A tyrosine in one of the target's helices lay beside a lysine and a phenylalanine, offering a binder both an aromatic face and a hydroxyl group. The target was a YybH family protein from Alteromonadaceae, possibly a single domain of it, and the binder was a 116-residue nanobody. All structures were models, and effects on binding were predicted from the modelled interfaces, not measured.

Target sequence: MEATNMHHPVSQLLHAMHSAVNSNDIQALQTLYCDDAVLIDKPLVAPRTDLLNALEGFKAKYMPEHVVSQGDDIVVEAGDTALVISKLYVNEKHRAENTSTHVRKAIYVFRKNSDGLWQCAIDNFFGVDLVDFA

Starting nanobody: EVKLVESGGGLVQPGGSLRLSCAASGSVSSIFAMGWYRQTPGKQRDLVADIAWFGFTRYGDSVKGRFTISRDNTKNTVYLQMNSLKPEDTAVYYCYGESFLGVEYWGQGTQVTVSS

A model of the two together, with the target as the first chain:
Amino acid sequence: MEATNMHHPVSQLLHAMHSAVNSNDIQALQTLYCDDAVLIDKPLVAPRTDLLNALEGFKAKYMPEHVVSQGDDIVVEAGDTALVISKLYVNEKHRAENTSTHVRKAIYVFRKNSDGLWQCAIDNFFGVDLVDFA
Amino acid sequence: EVKLVESGGGLVQPGGSLRLSCAASGSVSSIFAMGWYRQTPGKQRDLVADIAWFGFTRYGDSVKGRFTISRDNTKNTVYLQMNSLKPEDTAVYYCYGESFLGVEYWGQGTQVTVSS
């Protein structure tokens, strides 16, 4: 098991995922997710196809002028699996000076395929809010 | 099954204020945007305000600067503070919720009447 920083291959893949989201490049996103990938939508689990469509639709409706980025990645690798806990930053694309940055902790699981390439298997960009403490 | 329950409507004089609230109950875990639409007889429902997961807000043009939407993250409840009310704000106000996957939920509506 290995904890590492943003130079790990899966952190680079996460960066590629955010870049594809920001440019609305659905074709690039499809290559970065496992065929059987799921989105965690507390407590609903959705298949990869629904994830890509939902991300585009939700972003277009509620975040049309925003970009996403990451920071402070913590990567824990175990065999063919890697857990990533990351800060997700959401900022206005054309933000005015002094506009607040929105920050969340996001969780991802990557899986190494038979060719030795990593892909995102579980996307939980909603983060640690899955369990209600109310 | 998600249920949305509105409260706080009523009769108010022009220039007055009202605060609407909407509580979500049931299987509410996937509601990522909540807000309010309003409708007058014979017209389509128009966006009044909504607030999405990250706290991003949208307002209809006619209510900007007068209405404020807020969300209690611990209770799945949204509030609409309506100030400087005008007769043209008279409508049925519907609570609205939407999941990340696009499933829509609607309340039964609450009447707001602005009249002298």
């Amino acid at each position: 098991m290995e904890a590492t920083n943003m130079h790990h291959p899966v952190s680079q893949l996460l960066h590629a995922m955010h870049s594809a989201v920001n440019s609305n490049d659905i074709q690039a996103l499809q290559t970065l997710y496992c065929d059987d990938a799921v989105l965690i939508d507390k407590p609903l689990v959705a298949p990869r196809t629904d994830l890509l469509n939902a991300l585009e639709g939700f972003k277009a409706k509620y975040m049309p002028e925003h970009v996403v980025s990451q920071g402070d990645d913590i990567v824990v690798e175990a065999g063919d699996t890697a857990l990533v806990i990351s800060k997700l930053y959401v900022n206005e694309k054309h933000r005015a000076e002094n506009t607040s940055t929105h920050v969340r902790k996001a969780i991802y699981v990557f899986r190494k395929n038979s060719d030795g390439l990593w892909q995102c298997a579980i996307d939980n960009f909603f983060g640690v809010d899955l369990v209600d403490f109310a | 099954e998600v249920k949305l329950v509105e409260s706080g409507g009523g009769l108010v004089q022009p220039g007055g204020s009202l605060r609407l609230s909407c509580a979500a109950s049931g299987s509410v875990s996937s509601i990522f945007a909540m807000g309010w639409y309003r409708q007058t007889p014979g017209k389509q429902r128009d966006l009044v305000a909504d607030i999405a997961w990250f706290g991003f807000t949208r307002y209809g043009d006619s209510v900007k600067g007068r209405f404020t939407i807020s969300r209690d993250n611990t209770k799945n409840t949204v509030y609409l503070q309506m100030n400087s009310l005008k007769p043209e704000d008279t409508a049925v106000y519907y609570c609205y919720g939407e999941s990340f996957l696009g499933v829509e939920y609607w309340g039964q509506g609450t009447q707001v009447t602005v009249s002298s």

Residues were numbered sequentially along each chain, not by an antibody scheme. Every mutation was in the nanobody, and each candidate was compared with the working design, the best up to that point.

The first candidate combined Ser29 to Val, Trp53 to Ser and Glu98 to Trp. Ser29 had touched target Lys42, Trp53 had rested against target Arg104, Phe125 and Phe126, and Glu98 had formed a salt bridge with target Lys61 and a hydrogen bond with target Tyr62. Computed binding went down. No reliable binding geometry emerged. Removing a large ring and a charge pair may both have mattered, but their effects could not be separated.

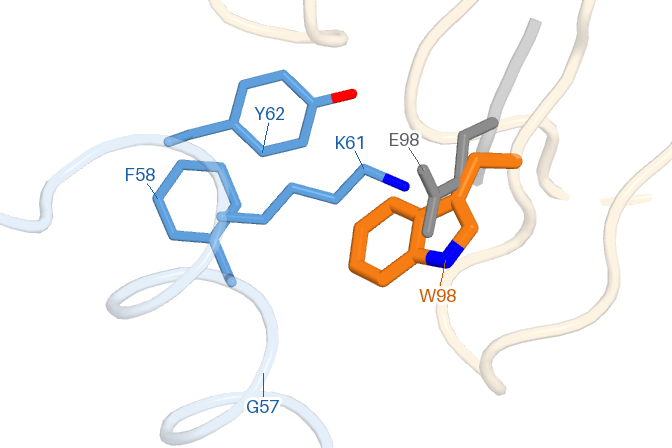
Glu98 to Trp near target Phe58, Lys61 and Tyr62, with the old side chain in gray, the new one in orange and target residues in blue. The close-ups each come from a single predicted structure, whose polar contacts are dashed; the text follows the consensus of the predictions, so the two can differ.

The second candidate carried Ser29 to Arg, Asp50 to Arg and Phe100 to Tyr. Ser29 lay against target Lys42, Asp50 grazed target Tyr62, and Phe100 sat among target Leu39, Ala54, Leu55, Phe58 and Phe125. The set was computed to be strongly unfavorable, and the nanobody could not be placed with confidence. Plausibly, the arginines were repelled by target lysines, or the added hydroxyl was ill suited to the nonpolar pocket.

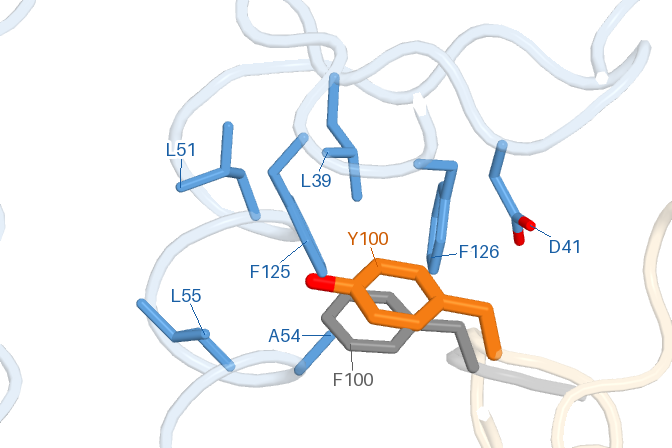
Phe100 to Tyr, laid onto the earlier pose, among target Leu39, Ala54, Leu55 and Phe125.

Ser29 to Asp was then tested alone, placing an acid where the serine had met target Lys42. Computed binding was essentially unchanged. The aspartate only brushed target Lys42 and Pro43, and binder Phe54 lost contact with target Leu88. No salt bridge formed, which may explain why the complementary charge brought no benefit.

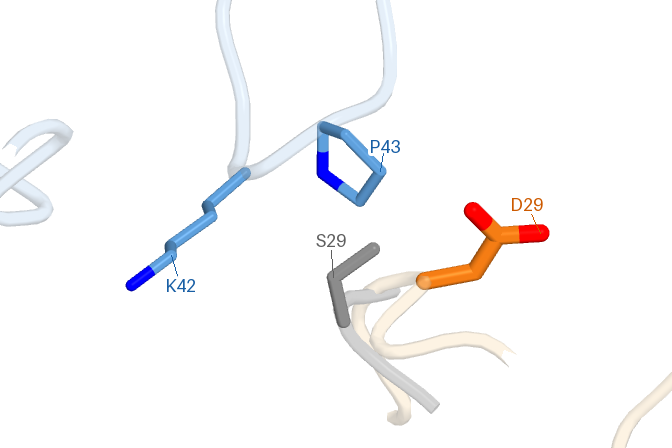
Ser29 to Asp beside target Lys42 and Pro43.

Trp53 to Phe reduced the CDR2 ring that lay against target Arg104, Phe125 and Phe126. The mutation was computed to be about neutral. Phenylalanine retained only Arg104, and binder Ser29 left target Lys42. However, binder Phe54 now reached target Phe126, perhaps compensating for the smaller neighboring ring.

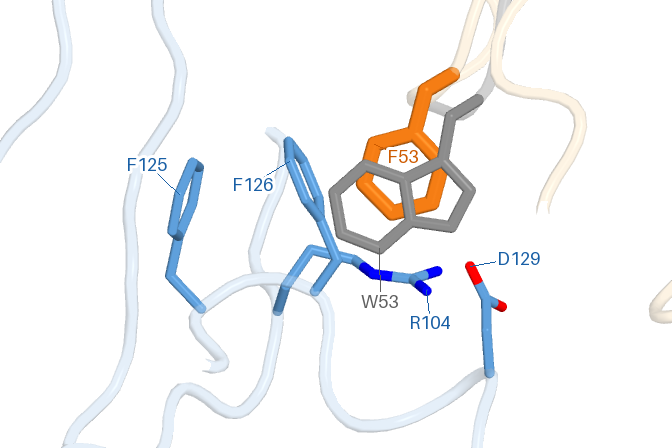
Trp53 to Phe with target Arg104, Phe125 and Phe126.

The next candidate combined Trp53 to Leu, Phe56 to Leu and Arg58 to Gly. Trp53 had the contacts just described, Phe56 touched target Met63, His66, Val90 and His102, and Arg58 lay against the like-charged target Lys61. Together they lowered computed binding. Leu53 lost target Arg104, Leu56 lost target Val90, and Gly58 made no lasting contact. The reduced packing probably outweighed any relief of charge repulsion.

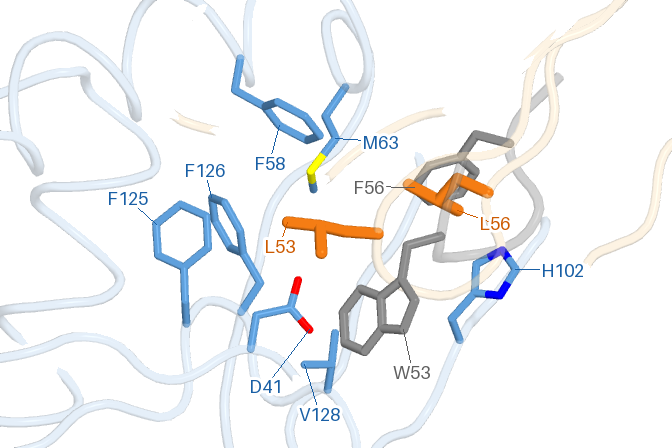
Phe56 to Leu and Trp53 to Leu with target Met63, His102, Phe125 and Phe126.

Phe56 to Tyr added a hydroxyl to the ring touching target Met63, His66, Val90 and His102. Computed binding went up, and this candidate became the working design. The nanobody shifted, and Tyr56 lay against target Tyr62, Pro64 and His66. In CDR1, Ser27 gained hydrogen bonds to target Lys42 and Asp132. Some packing was lost, including that of binder Ala52 with target Tyr62 and binder Trp53 with target Phe125. No hydrogen bond was seen for the new hydroxyl, so the benefit may have come from reseating the whole interface.

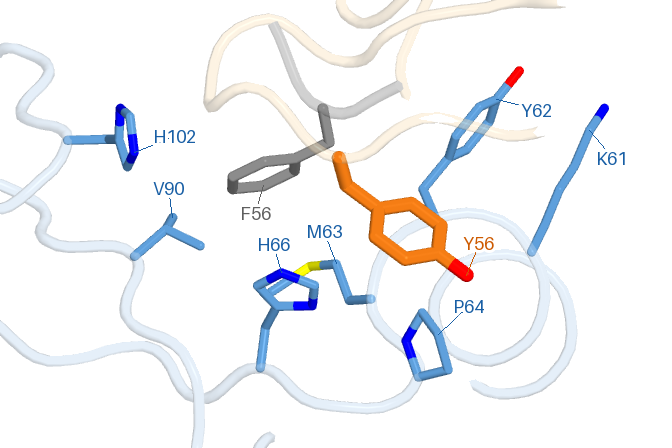
Phe56 to Tyr with target Tyr62, Met63, Pro64, His66, Val90 and His102.

On this background, Gly102 to His added a side chain at a CDR3 position that had only skimmed target Asp41. Computed binding stayed about level, and the mutation was not kept. The histidine met target Phe58, and binder Phe100 reached target Phe126. These gains were apparently offset as binder Ser27 lost its hydrogen bond to target Lys42 and binder Trp53 parted from target Phe126.

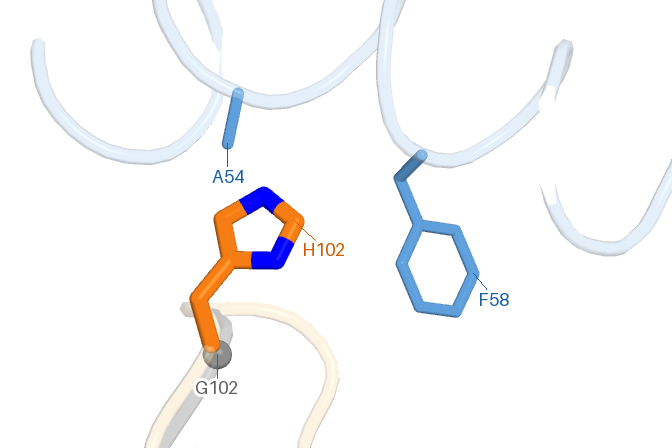
Gly102 to His near target Ala54 and Phe58.

Another candidate combined Ser29 to Thr, Phe32 to Val and Arg58 to Leu. In the shifted pose, Ser29 hydrogen-bonded to the backbone of target Asp129 and, through its own backbone, to target Arg104. Phe32 touched target Phe58, Tyr62 and Phe126, while Arg58 remained close to target Lys61. The combination was computed to be favorable, and all three mutations entered the working design.

Thr29 kept the hydrogen bonds and added contact with target Val128, Val32 retained target Phe58 and Phe126, and Leu58 lay against target Lys61 and Tyr62. Elsewhere, binder Asp50 gained a salt bridge to target Lys61, the backbone of binder Ile31 bonded to target Arg104, and binder Ala52 regained target Tyr62. Removing a positive charge while keeping nonpolar bulk may have helped Lys61 pair with the aspartate, although no mutation was tested separately.

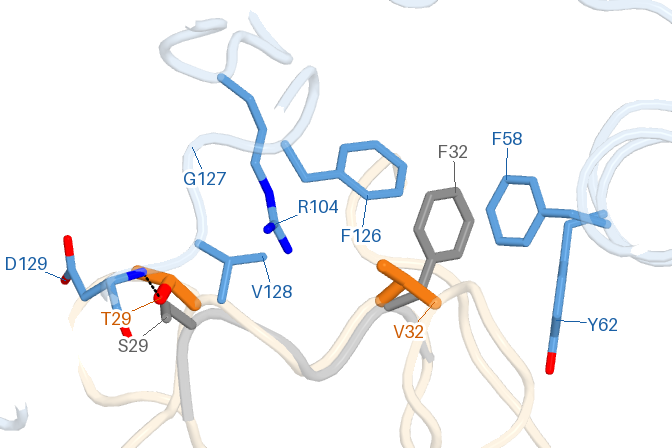
Ser29 to Thr and Phe32 to Val with target Phe58, Arg104, Phe126, Val128 and Asp129.

Asp50 to Val, Tyr56 to Asn and Val103 to Phe followed. Asp50 had paired with target Lys61 and hydrogen-bonded to target Tyr62, Tyr56 had contacted target Tyr62, Pro64 and His66, and Val103 had lightly touched target Lys42 and Pro43. Computed binding fell sharply. Val50 kept only nonpolar contact with target Tyr62, Asn56 bonded to that residue's backbone and touched target His66, and Phe103 met target Pro43. The pose moved, and binder Ser27 and Thr29 lost hydrogen bonds. The new contacts were probably a poor exchange for these bonds, the salt bridge and the tyrosine ring.

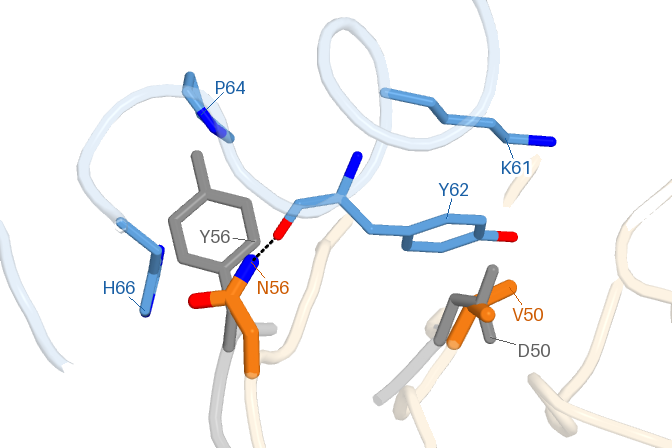
Tyr56 to Asn and Asp50 to Val with target Lys61, Tyr62, Pro64 and His66.

The next candidate joined Tyr56 to Asn with Asp50 to Arg and Tyr96 to Arg. Tyr56 and Asp50 both adjoined target Tyr62, Asp50 also paired with target Lys61, and Tyr96 grazed that lysine. This set was computed to be highly unfavorable, with no dependable placement of the nanobody. Crowding positive charge around Lys61 was a likely cause, though loss of the ring at position 56 could also have contributed.

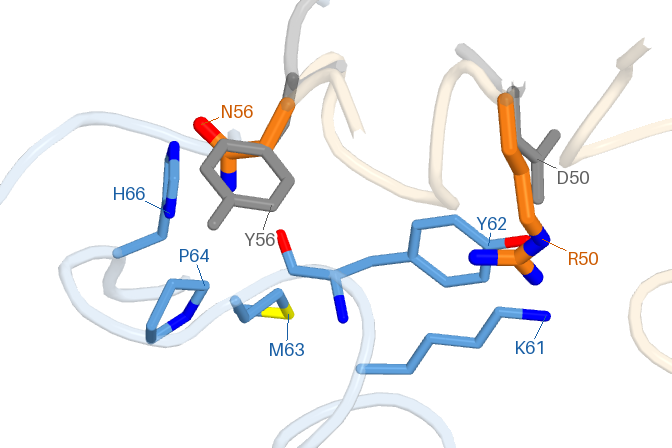
Tyr56 to Asn and Asp50 to Arg, laid onto the earlier pose, near target Lys61, Tyr62 and His66.

Tyr56 to Leu changed only the side chain facing target Tyr62, Pro64 and His66. Computed binding went down steeply. Leucine contacted target His66 and His102 in a displaced pose. Binder Phe54 gained target Arg104 and binder Tyr96 bonded to target Lys61, but Ser27 and Thr29 lost hydrogen bonds across the interface. The tyrosine thus seemed to support an orientation that also engaged CDR1, which hydrophobicity alone did not maintain.

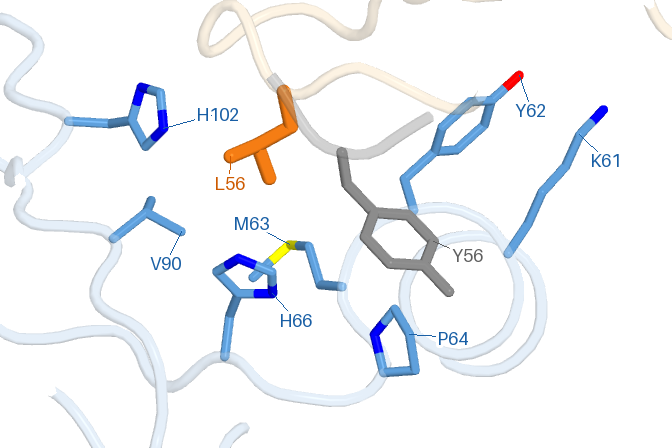
Tyr56 to Leu with target Tyr62, Pro64, His66 and His102.

A further candidate carried Ser30 to Glu, Ala52 to Pro and Val103 to Ile. Ser30 and Val103 had made only marginal contacts around target Lys42, whereas Ala52 sat against target Tyr62. The computed effect was large and unfavorable. Glu30 formed a backbone-to-backbone hydrogen bond with target Lys42, Pro52 still touched target Tyr62, and Ile103 had no stable partner. Despite added packing by binder Thr29 and Phe54, the pose shifted and Ser27 and Thr29 again lost hydrogen bonds. Proline may have distorted CDR2, but the contacts did not identify the cause.

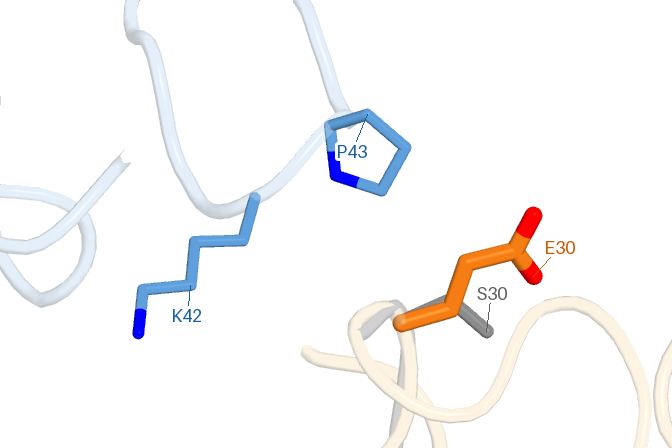
Ser30 to Glu beside target Lys42 and Pro43, with the old binder laid onto the new pose.

Trp53 to Phe was tested again, now that the tryptophan spanned target Val90, His102, Val103, Arg104 and Phe126. This time computed binding decreased. Phenylalanine no longer reached target His102 or Val103, and binder Glu98 lost packing with target Tyr62. A mutation that had been neutral in the starting pose became costly, probably because more of the indole was now in use.

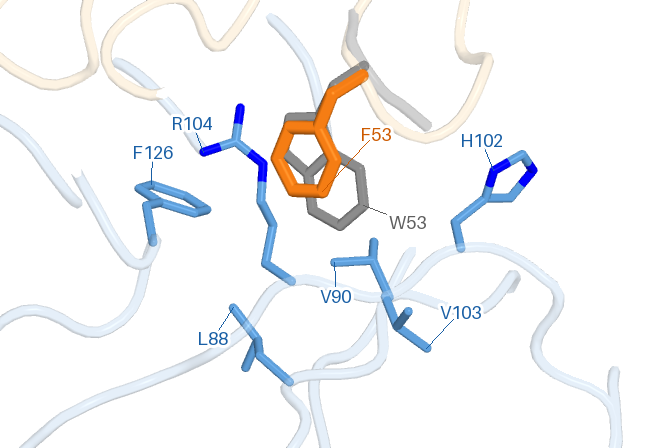
Trp53 to Phe with target Val90, His102, Val103, Arg104 and Phe126.

Ser27 to Ala, Ala52 to Ser and Tyr56 to Asn were introduced together. Ser27 had hydrogen-bonded to target Lys42 and Asp132, and the other two had flanked target Tyr62. Computed binding dropped markedly, and the modelling settled on no trustworthy complex. Losing the serine hydroxyl while making the surface around Tyr62 more polar may have weakened both regions at once.

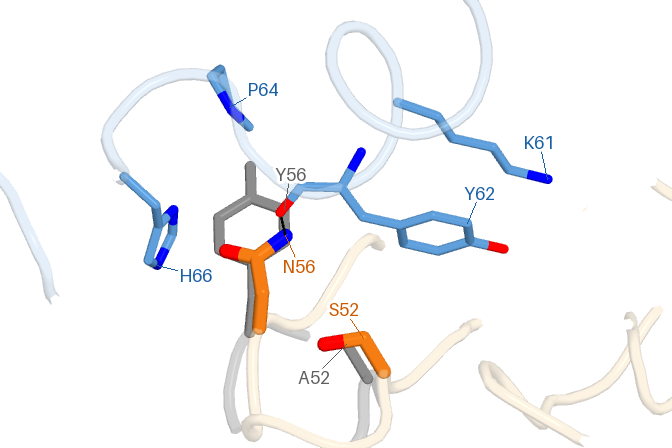
Tyr56 to Asn and Ala52 to Ser near target Tyr62, Pro64 and His66.

Phe54 to Leu replaced a CDR2 ring surrounded by target Phe58, Tyr62, Met63, His66, Val90 and His102, at a position whose backbone also bonded to that last histidine. The mutation was computed to be very unfavorable. No credible pose remained, suggesting that a smaller, branched side chain could not fill this largely aromatic pocket.

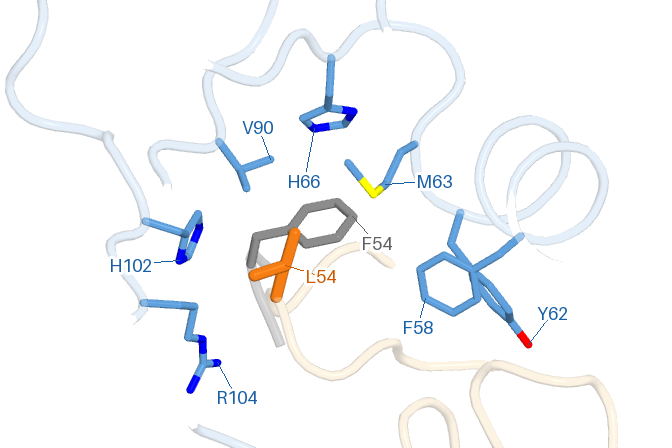
Phe54 to Leu among target Phe58, Tyr62, Met63, His66, Val90 and His102.

The best design overall carried Ser29 to Thr, Phe32 to Val, Phe56 to Tyr and Arg58 to Leu. Its computed binding was far above that of the starting nanobody, although the predicted interface was only moderately confident.

Final nanobody: EVKLVESGGGLVQPGGSLRLSCAASGSVTSIVAMGWYRQTPGKQRDLVADIAWFGYTLYGDSVKGRFTISRDNTKNTVYLQMNSLKPEDTAVYYCYGESFLGVEYWGQGTQVTVSS

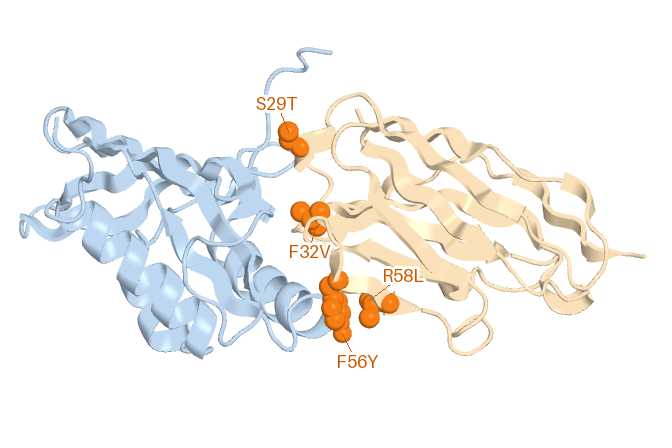
The final complex, with the target in pale blue, the binder in pale orange and side chains that differ from the start as orange spheres.

The predictions favored an aromatic CDR2 against this target: Trp53 across target Val90, His102 to Arg104 and Phe126, Phe54 in the pocket between target Phe58 and His102, and Tyr56 against target Tyr62, Pro64 and His66. Single mutations supported each of these choices. Binder Phe100 occupied another nonpolar pocket, lined by target Leu39, Leu55, Phe58 and Phe125, but was never varied alone.

Evidence for the other positions came from contacts and combined mutations. Around target Lys61 and Tyr62, the models favored acids at binder positions 50 and 98 and an uncharged, nonpolar side chain at 58. In CDR1 they favored small hydroxyl-bearing residues, with Ser27 bonding to target Lys42 and Asp132, and Thr29 to target Arg104 and Asp129. They argued against shrinking the CDR2 rings, bringing positive charge near target Lys61, and disturbing the orientation that allowed the CDR1 hydrogen bonds.